# A nanobody against a DUF4810 domain-containing protein

The starting design is a 117-residue nanobody (VHH) that sits on a mostly helical surface of its target, a DUF4810 domain-containing protein from Caulobacteraceae.

Target sequence: MIRKIASWGLVASAVLSLGACATPARFEWGGYEGALYTYVKKPDRRPGYRQTLETAIAKGRQTDRVAPGLLAELGYLYLEDGDTARAVPLFEEEMRRFPEAKPFMTNVIERAKAMTQTAEVKS

Starting nanobody: QLQLVESGGGLVQAGGSLRLSCTASGSTGRMGWFRQGPGKEREFVAYIIVLLGLTYYADSVKGRFTISRDNAKNTLYLQMNSLKSEDTAVYYCAAQLVRRGESYLVWGKGTRVTVSS

Numbering runs sequentially along each chain, without an antibody scheme. All structures and effects on binding here are computed predictions, not measurements.

The binder's Ile49, Leu51 and Leu52 gather around target Tyr76, while binder Arg30 forms salt bridges with target Glu73 and Glu80. The binder's Gln96 and Ser103 hydrogen-bond to target Tyr39. Each round makes one substitution in the template, meaning the best nanobody so far, and is judged against it.

## Around target Phe104, Glu80 and Val108

Is Gly53Tyr worth making in the binder? Probably, yes. A gain in binding is predicted. Glycine only grazes target Phe104, whereas tyrosine rests against it. Aromatic packing plausibly explains the gain, although the pose also shifts. Tyr53 joins the template.

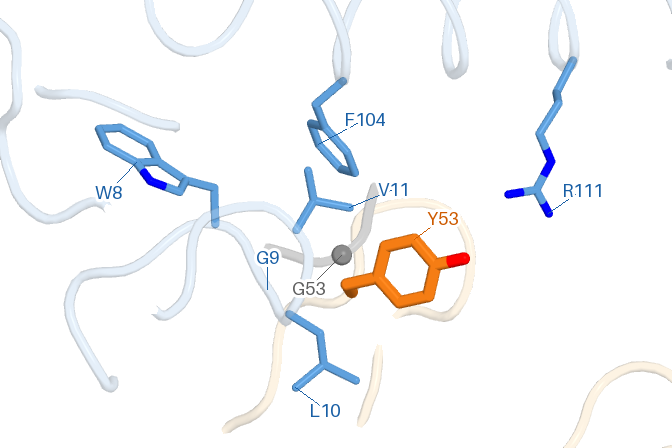
Gly53Tyr near target Phe104 and Arg111, with the old residue gray, the new one orange and the target's residues blue. Only one of the repeated predictions is pictured each time, with dashes for its possible hydrogen bonds; the discussion ignores those that don't recur across predictions.

How would Val98Lys change the interaction with the target? It likely wouldn't change its predicted strength. Valine lies against target Arg46 and Glu80. Lysine makes a salt bridge to target Asp81 but brings its positive charge near Arg46, so attraction and repulsion may cancel. The template keeps Val98.

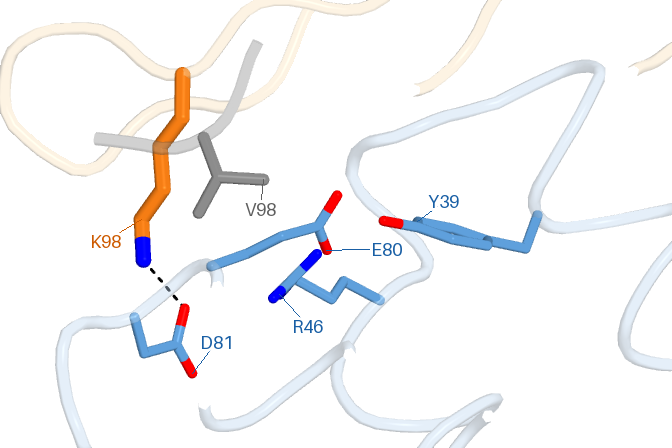
Val98Lys with target Arg46, Glu80 and Asp81.

Would Leu51Asn make the binder better? Probably not; it looks far worse. Leucine nestles among target Tyr76, Val108 and Arg111, and with asparagine the binder cannot be placed reliably. A polar amide seems a poor match for this largely nonpolar patch. Leu51 stays.

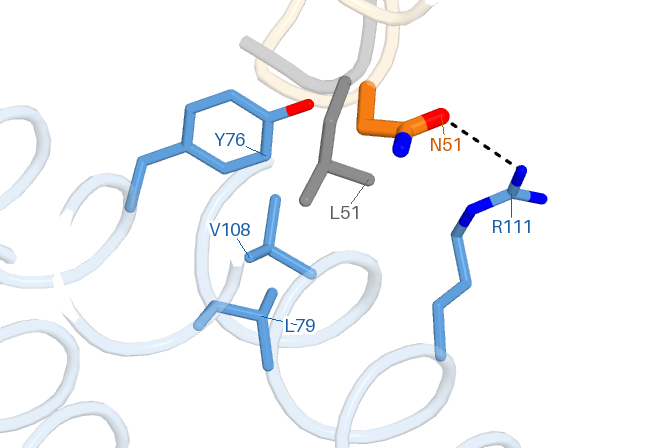
Leu51Asn with target Tyr76, Leu79, Val108 and Arg111.

## From target Leu36 to Glu73

Is Tyr56Gly worth trying? Probably not; binding is predicted to fall sharply. In the template, this tyrosine leans on target Leu36 and Tyr37. Glycine leaves no dependable pose, perhaps because it removes that packing and loosens the backbone. Tyr56 is retained.

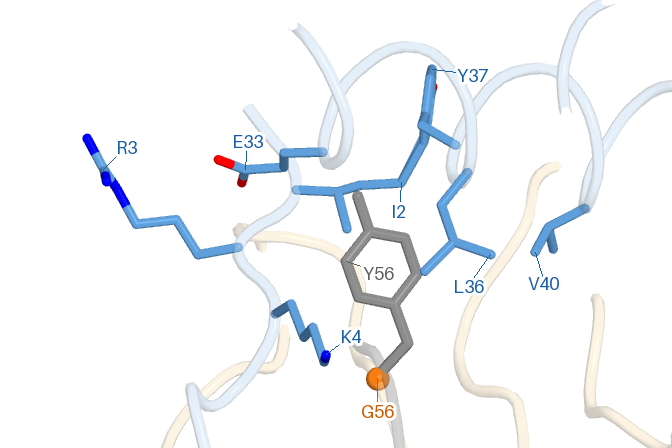
Tyr56Gly laid onto the earlier design's pose, near target Leu36, Tyr37 and Val40.

What would Leu54Lys do to the interaction? It is predicted to strengthen it. Leucine simply touches target Glu73. Lysine keeps that contact, adds a salt bridge to the same residue and hydrogen-bonds to target Tyr32. An amine appears to suit this acidic spot better than a hydrocarbon does. Lys54 is carried forward.

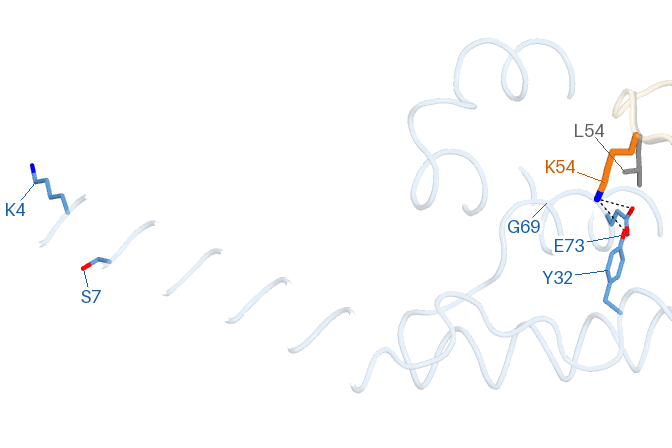
Leu54Lys with target Tyr32, Gly69 and Glu73.

Would Leu52Trp improve the binder? Probably not; the prediction is much worse. Leucine fits against target Ala72, Tyr76 and Val108, while tryptophan meets target Ala72, Glu73 and Met105. Glu73 gains a salt bridge from binder Arg30, but loses the one from binder Lys54 and its contact with binder Ile49. The large ring probably unsettles its neighbors. Leu52 remains.

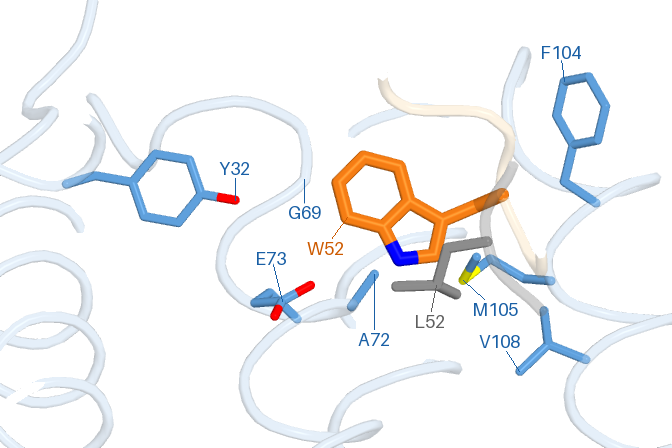
Leu52Trp with target Ala72, Glu73, Met105 and Val108.

## Target Val40 and the surface around Tyr76

Does Tyr47Arg pay off? Probably not; a large drop in binding is expected. The template's tyrosine contacts target Val40, as does arginine, which also hydrogen-bonds to the backbone of target Tyr39. Other contacts appear, but binder Phe44 leaves target Tyr37 and binder Ile49 leaves target Glu73. This mixed exchange does not clearly explain so large a drop. Tyr47 stays.

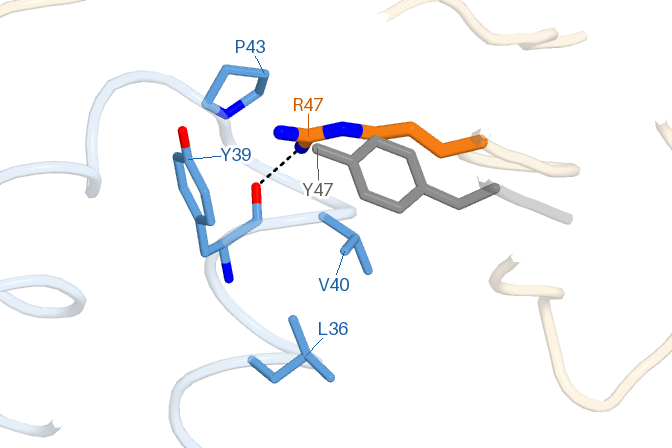
Tyr47Arg with target Leu36, Tyr39 and Val40.

How would Arg30Asn affect the interaction? It is predicted to weaken it greatly. Arginine lies along target Tyr76 and forms a salt bridge with target Glu80, despite the like charge of target Arg46 nearby. Asparagine gives no trustworthy pose, plausibly because it lacks both the reach and the charge. The template is unchanged.

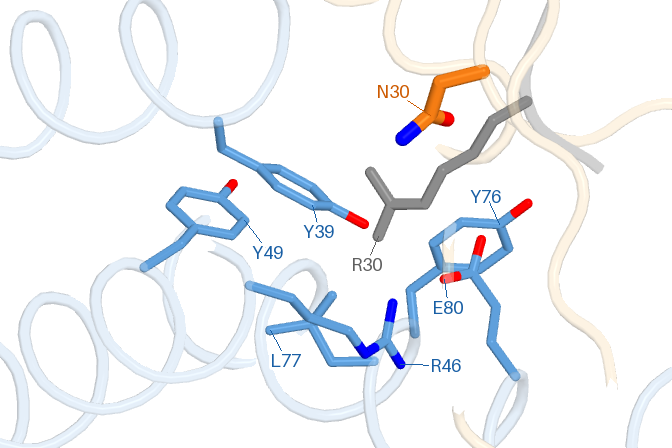
Arg30Asn with target Arg46, Tyr76 and Glu80.

Would Leu51Phe make a better binder? Probably, yes; modelled binding improves. Phenylalanine keeps leucine's contacts with target Tyr76, Val108 and Arg111 and extends to target Leu79, Ala112 and Met115. Its backbone also hydrogen-bonds to Arg111. The ring seems to fill a hydrophobic pocket that leucine only partly occupies. Phe51 enters the template.

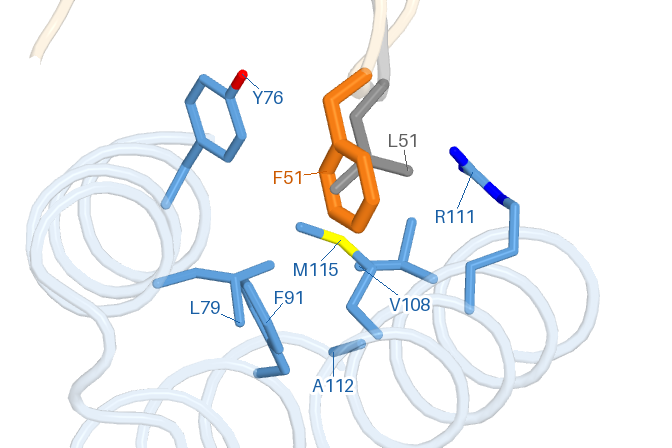
Leu51Phe with target Tyr76, Leu79, Val108, Arg111, Ala112 and Met115.

Is Gly29Tyr worthwhile? Probably not; predicted binding falls steeply. Like glycine, tyrosine hardly reaches target Tyr76. The pose moves, however: binder Arg30 parts from target Tyr39, and binder Phe51 loses its hydrogen bond to target Arg111 and its contact with target Ala112. The added bulk appears to displace useful contacts. Gly29 is kept.

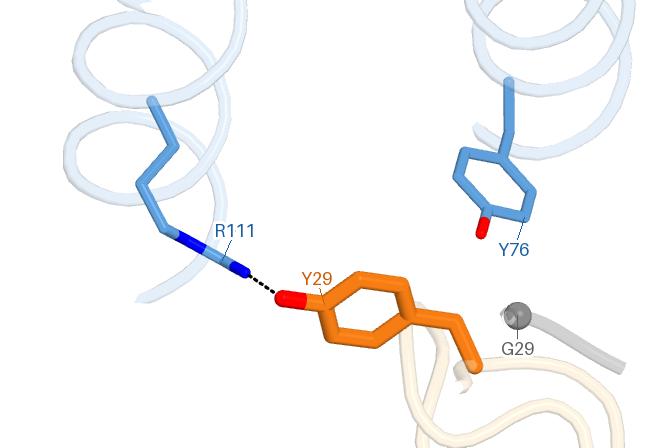
Gly29Tyr with target Tyr76 and Arg111.

How would Phe51Pro alter the interaction? It is expected to weaken it severely. Of the pocket that phenylalanine occupies, proline touches only target Tyr76, and binder Leu52 also comes away from target Tyr76 and Val108. Proline is probably too small for the space and may distort the loop. Phe51 stays.

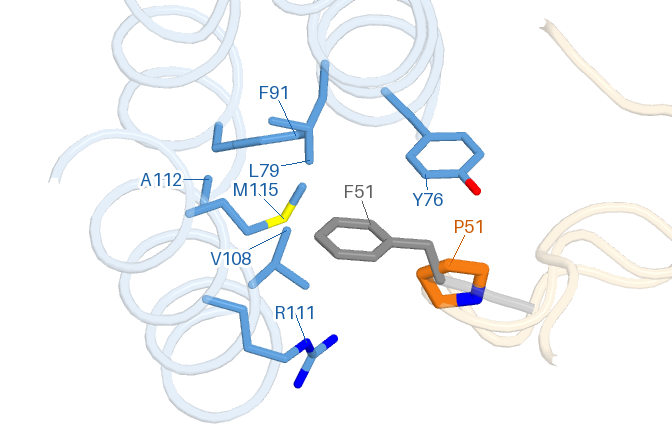
Phe51Pro with target Tyr76, Leu79, Val108 and Arg111.

Would Ile49Lys help the binder? Probably not; it looks far worse. Isoleucine sits against target Glu73 and Tyr76, and lysine yields no convincing complex. Although an acid is close, this position may be too enclosed for a charge, and binder Lys54 already pairs with that acid. The template keeps Ile49.

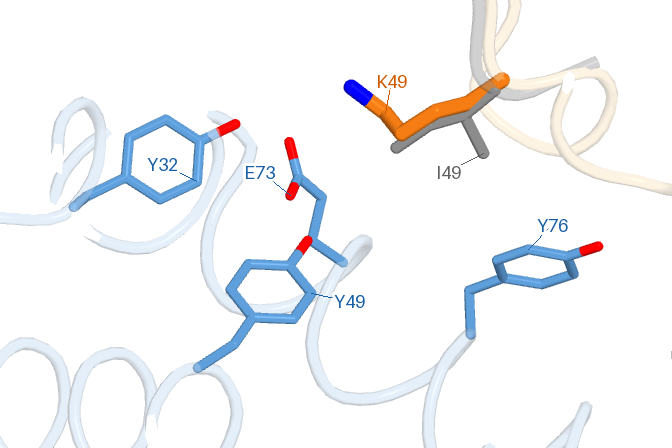
Ile49Lys laid onto the earlier design's pose, near target Glu73 and Tyr76.

## Around target Tyr39 and Glu80

Is Arg30Ile worth making? Probably not; a major loss of binding is predicted. In the current template, arginine spans target Tyr39 and Tyr76 and pairs with target Glu80. With isoleucine the binder's placement becomes uncertain, which suggests that a short, branched hydrocarbon cannot do the same job. Arg30 remains.

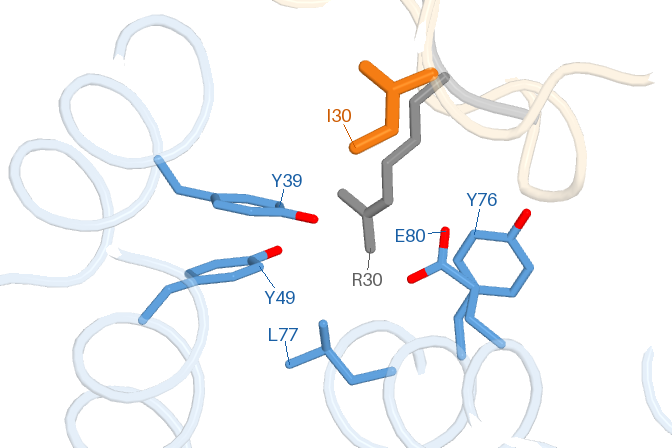
Arg30Ile laid onto the earlier design's pose, near target Tyr39, Tyr76 and Glu80.

What would Gln96Ile do to the interaction? Likely little; predicted binding is about the same. Glutamine touches target Tyr39 and hydrogen-bonds to its backbone. Isoleucine gives up the bond but contacts both Tyr39 and target Val40, apparently an even trade. Gln96 stays in the template.

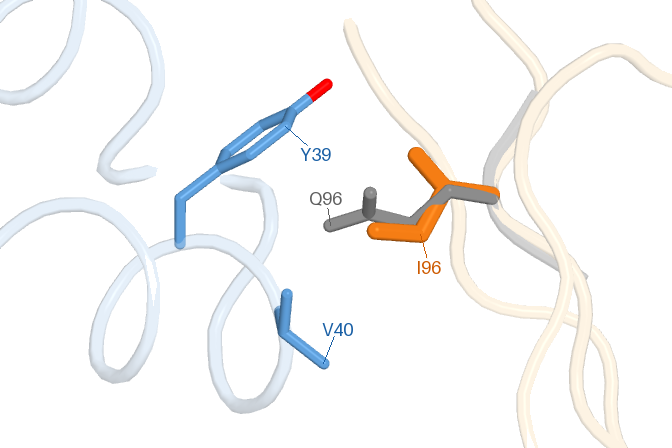
Gln96Ile with target Tyr39 and Val40.

Would Arg30Leu improve the design? Probably not; it looks much worse. No reliable pose emerges to replace arginine's hold on target Tyr39, Tyr76 and Glu80. Leucine could in principle lie against the rings, but it cannot form the salt bridge, which may be what is missing. The substitution is dropped.

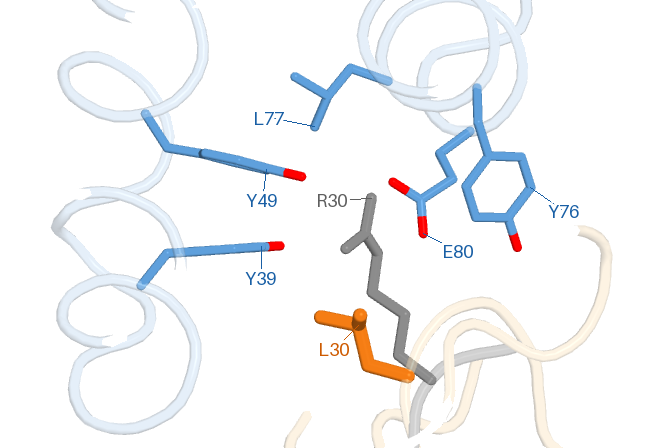
Arg30Leu laid onto the earlier design's pose, near target Tyr39, Tyr76 and Glu80.

Does Ser103Trp earn a place? Probably not; binding is predicted to drop sharply. Serine hydrogen-bonds to target Tyr39 and tucks against it and target Pro43. Tryptophan leaves the complex poorly defined, perhaps because it removes the hydroxyl and overfills a small space. Ser103 is retained.

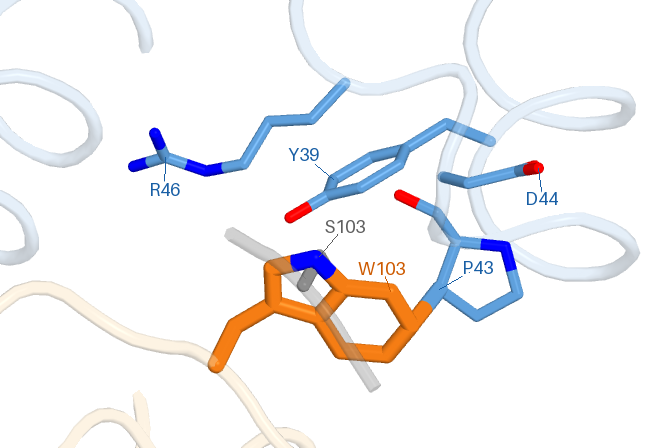
Ser103Trp with target Tyr39, Pro43, Asp44 and Arg46.

How would Gly29Ile change the interaction? It is predicted to weaken it greatly. Glycine only brushes target Tyr76, yet isoleucine leaves no credible pose. As with tyrosine here, the cause may be a lack of room or a backbone shape that favors glycine. Gly29 stays.

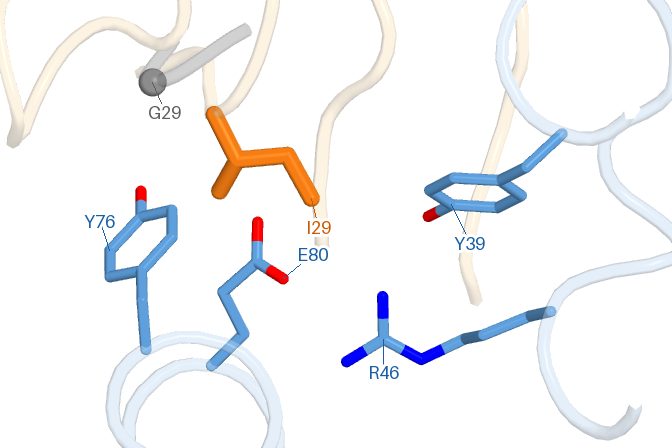
Gly29Ile laid onto the earlier design's pose, near target Tyr39, Tyr76 and Glu80.

Would Arg30Thr make the binder better? Probably not; the prediction is far worse, with no secure placement on the target. Threonine is short and neutral, so it presumably can neither span target Tyr39 and Tyr76 nor pair with target Glu80 as arginine does. The template keeps Arg30.

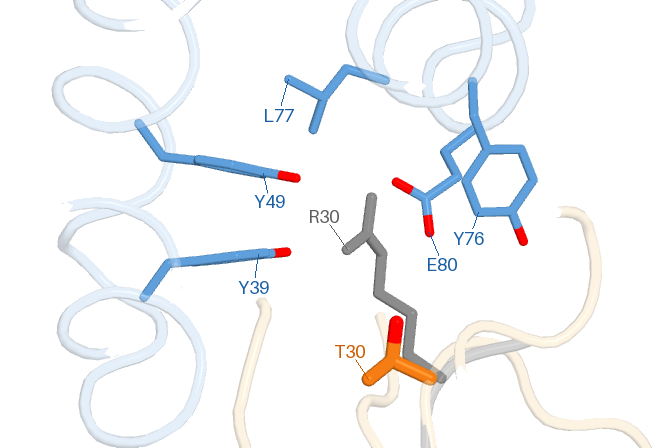
Arg30Thr laid onto the earlier design's pose, near target Tyr39, Tyr76 and Glu80.

## The whole interface

The highest-ranked variant combines Gly53Tyr, Leu54Lys and Leu51Phe. Its predicted binding is far better than the starting design's, and its interface is modelled with confidence.

Its sequence: QLQLVESGGGLVQAGGSLRLSCTASGSTGRMGWFRQGPGKEREFVAYIIVFLYKTYYADSVKGRFTISRDNAKNTLYLQMNSLKSEDTAVYYCAAQLVRRGESYLVWGKGTRVTVSS

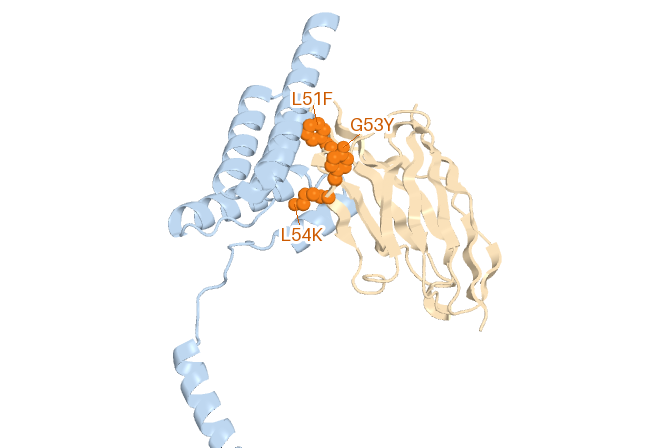
The whole complex, target pale blue and binder pale orange, with the side chains from Leu51Phe, Gly53Tyr and Leu54Lys as orange spheres.

The predictions favor a hydrophobic core around target Tyr76, built from binder Ile49, Phe51 and Leu52. Position 51 does best with an aromatic ring reaching toward target Leu79 and Met115, while position 52 prefers leucine to tryptophan. Binder tyrosines at 47, 53 and 56 extend the packing to target Val40, Phe104 and Leu36, respectively.

They also favor long, positive side chains at two binder positions: Arg30 for target Glu80 and Lys54 for target Glu73. Binder positions 29 and 103 appear best kept small, whereas 96 and 98 each accept the one alternative tried, without predicted benefit.

The predictions argue against shorter, neutral replacements for binder Arg30, added bulk at 29, 52 or 103, asparagine or proline at 51, and stripping the ring from 56. Positive charge is also disfavored at binder positions 47 and 49, so it seems best reserved for places where it can reach an acid without disturbing the packing around it.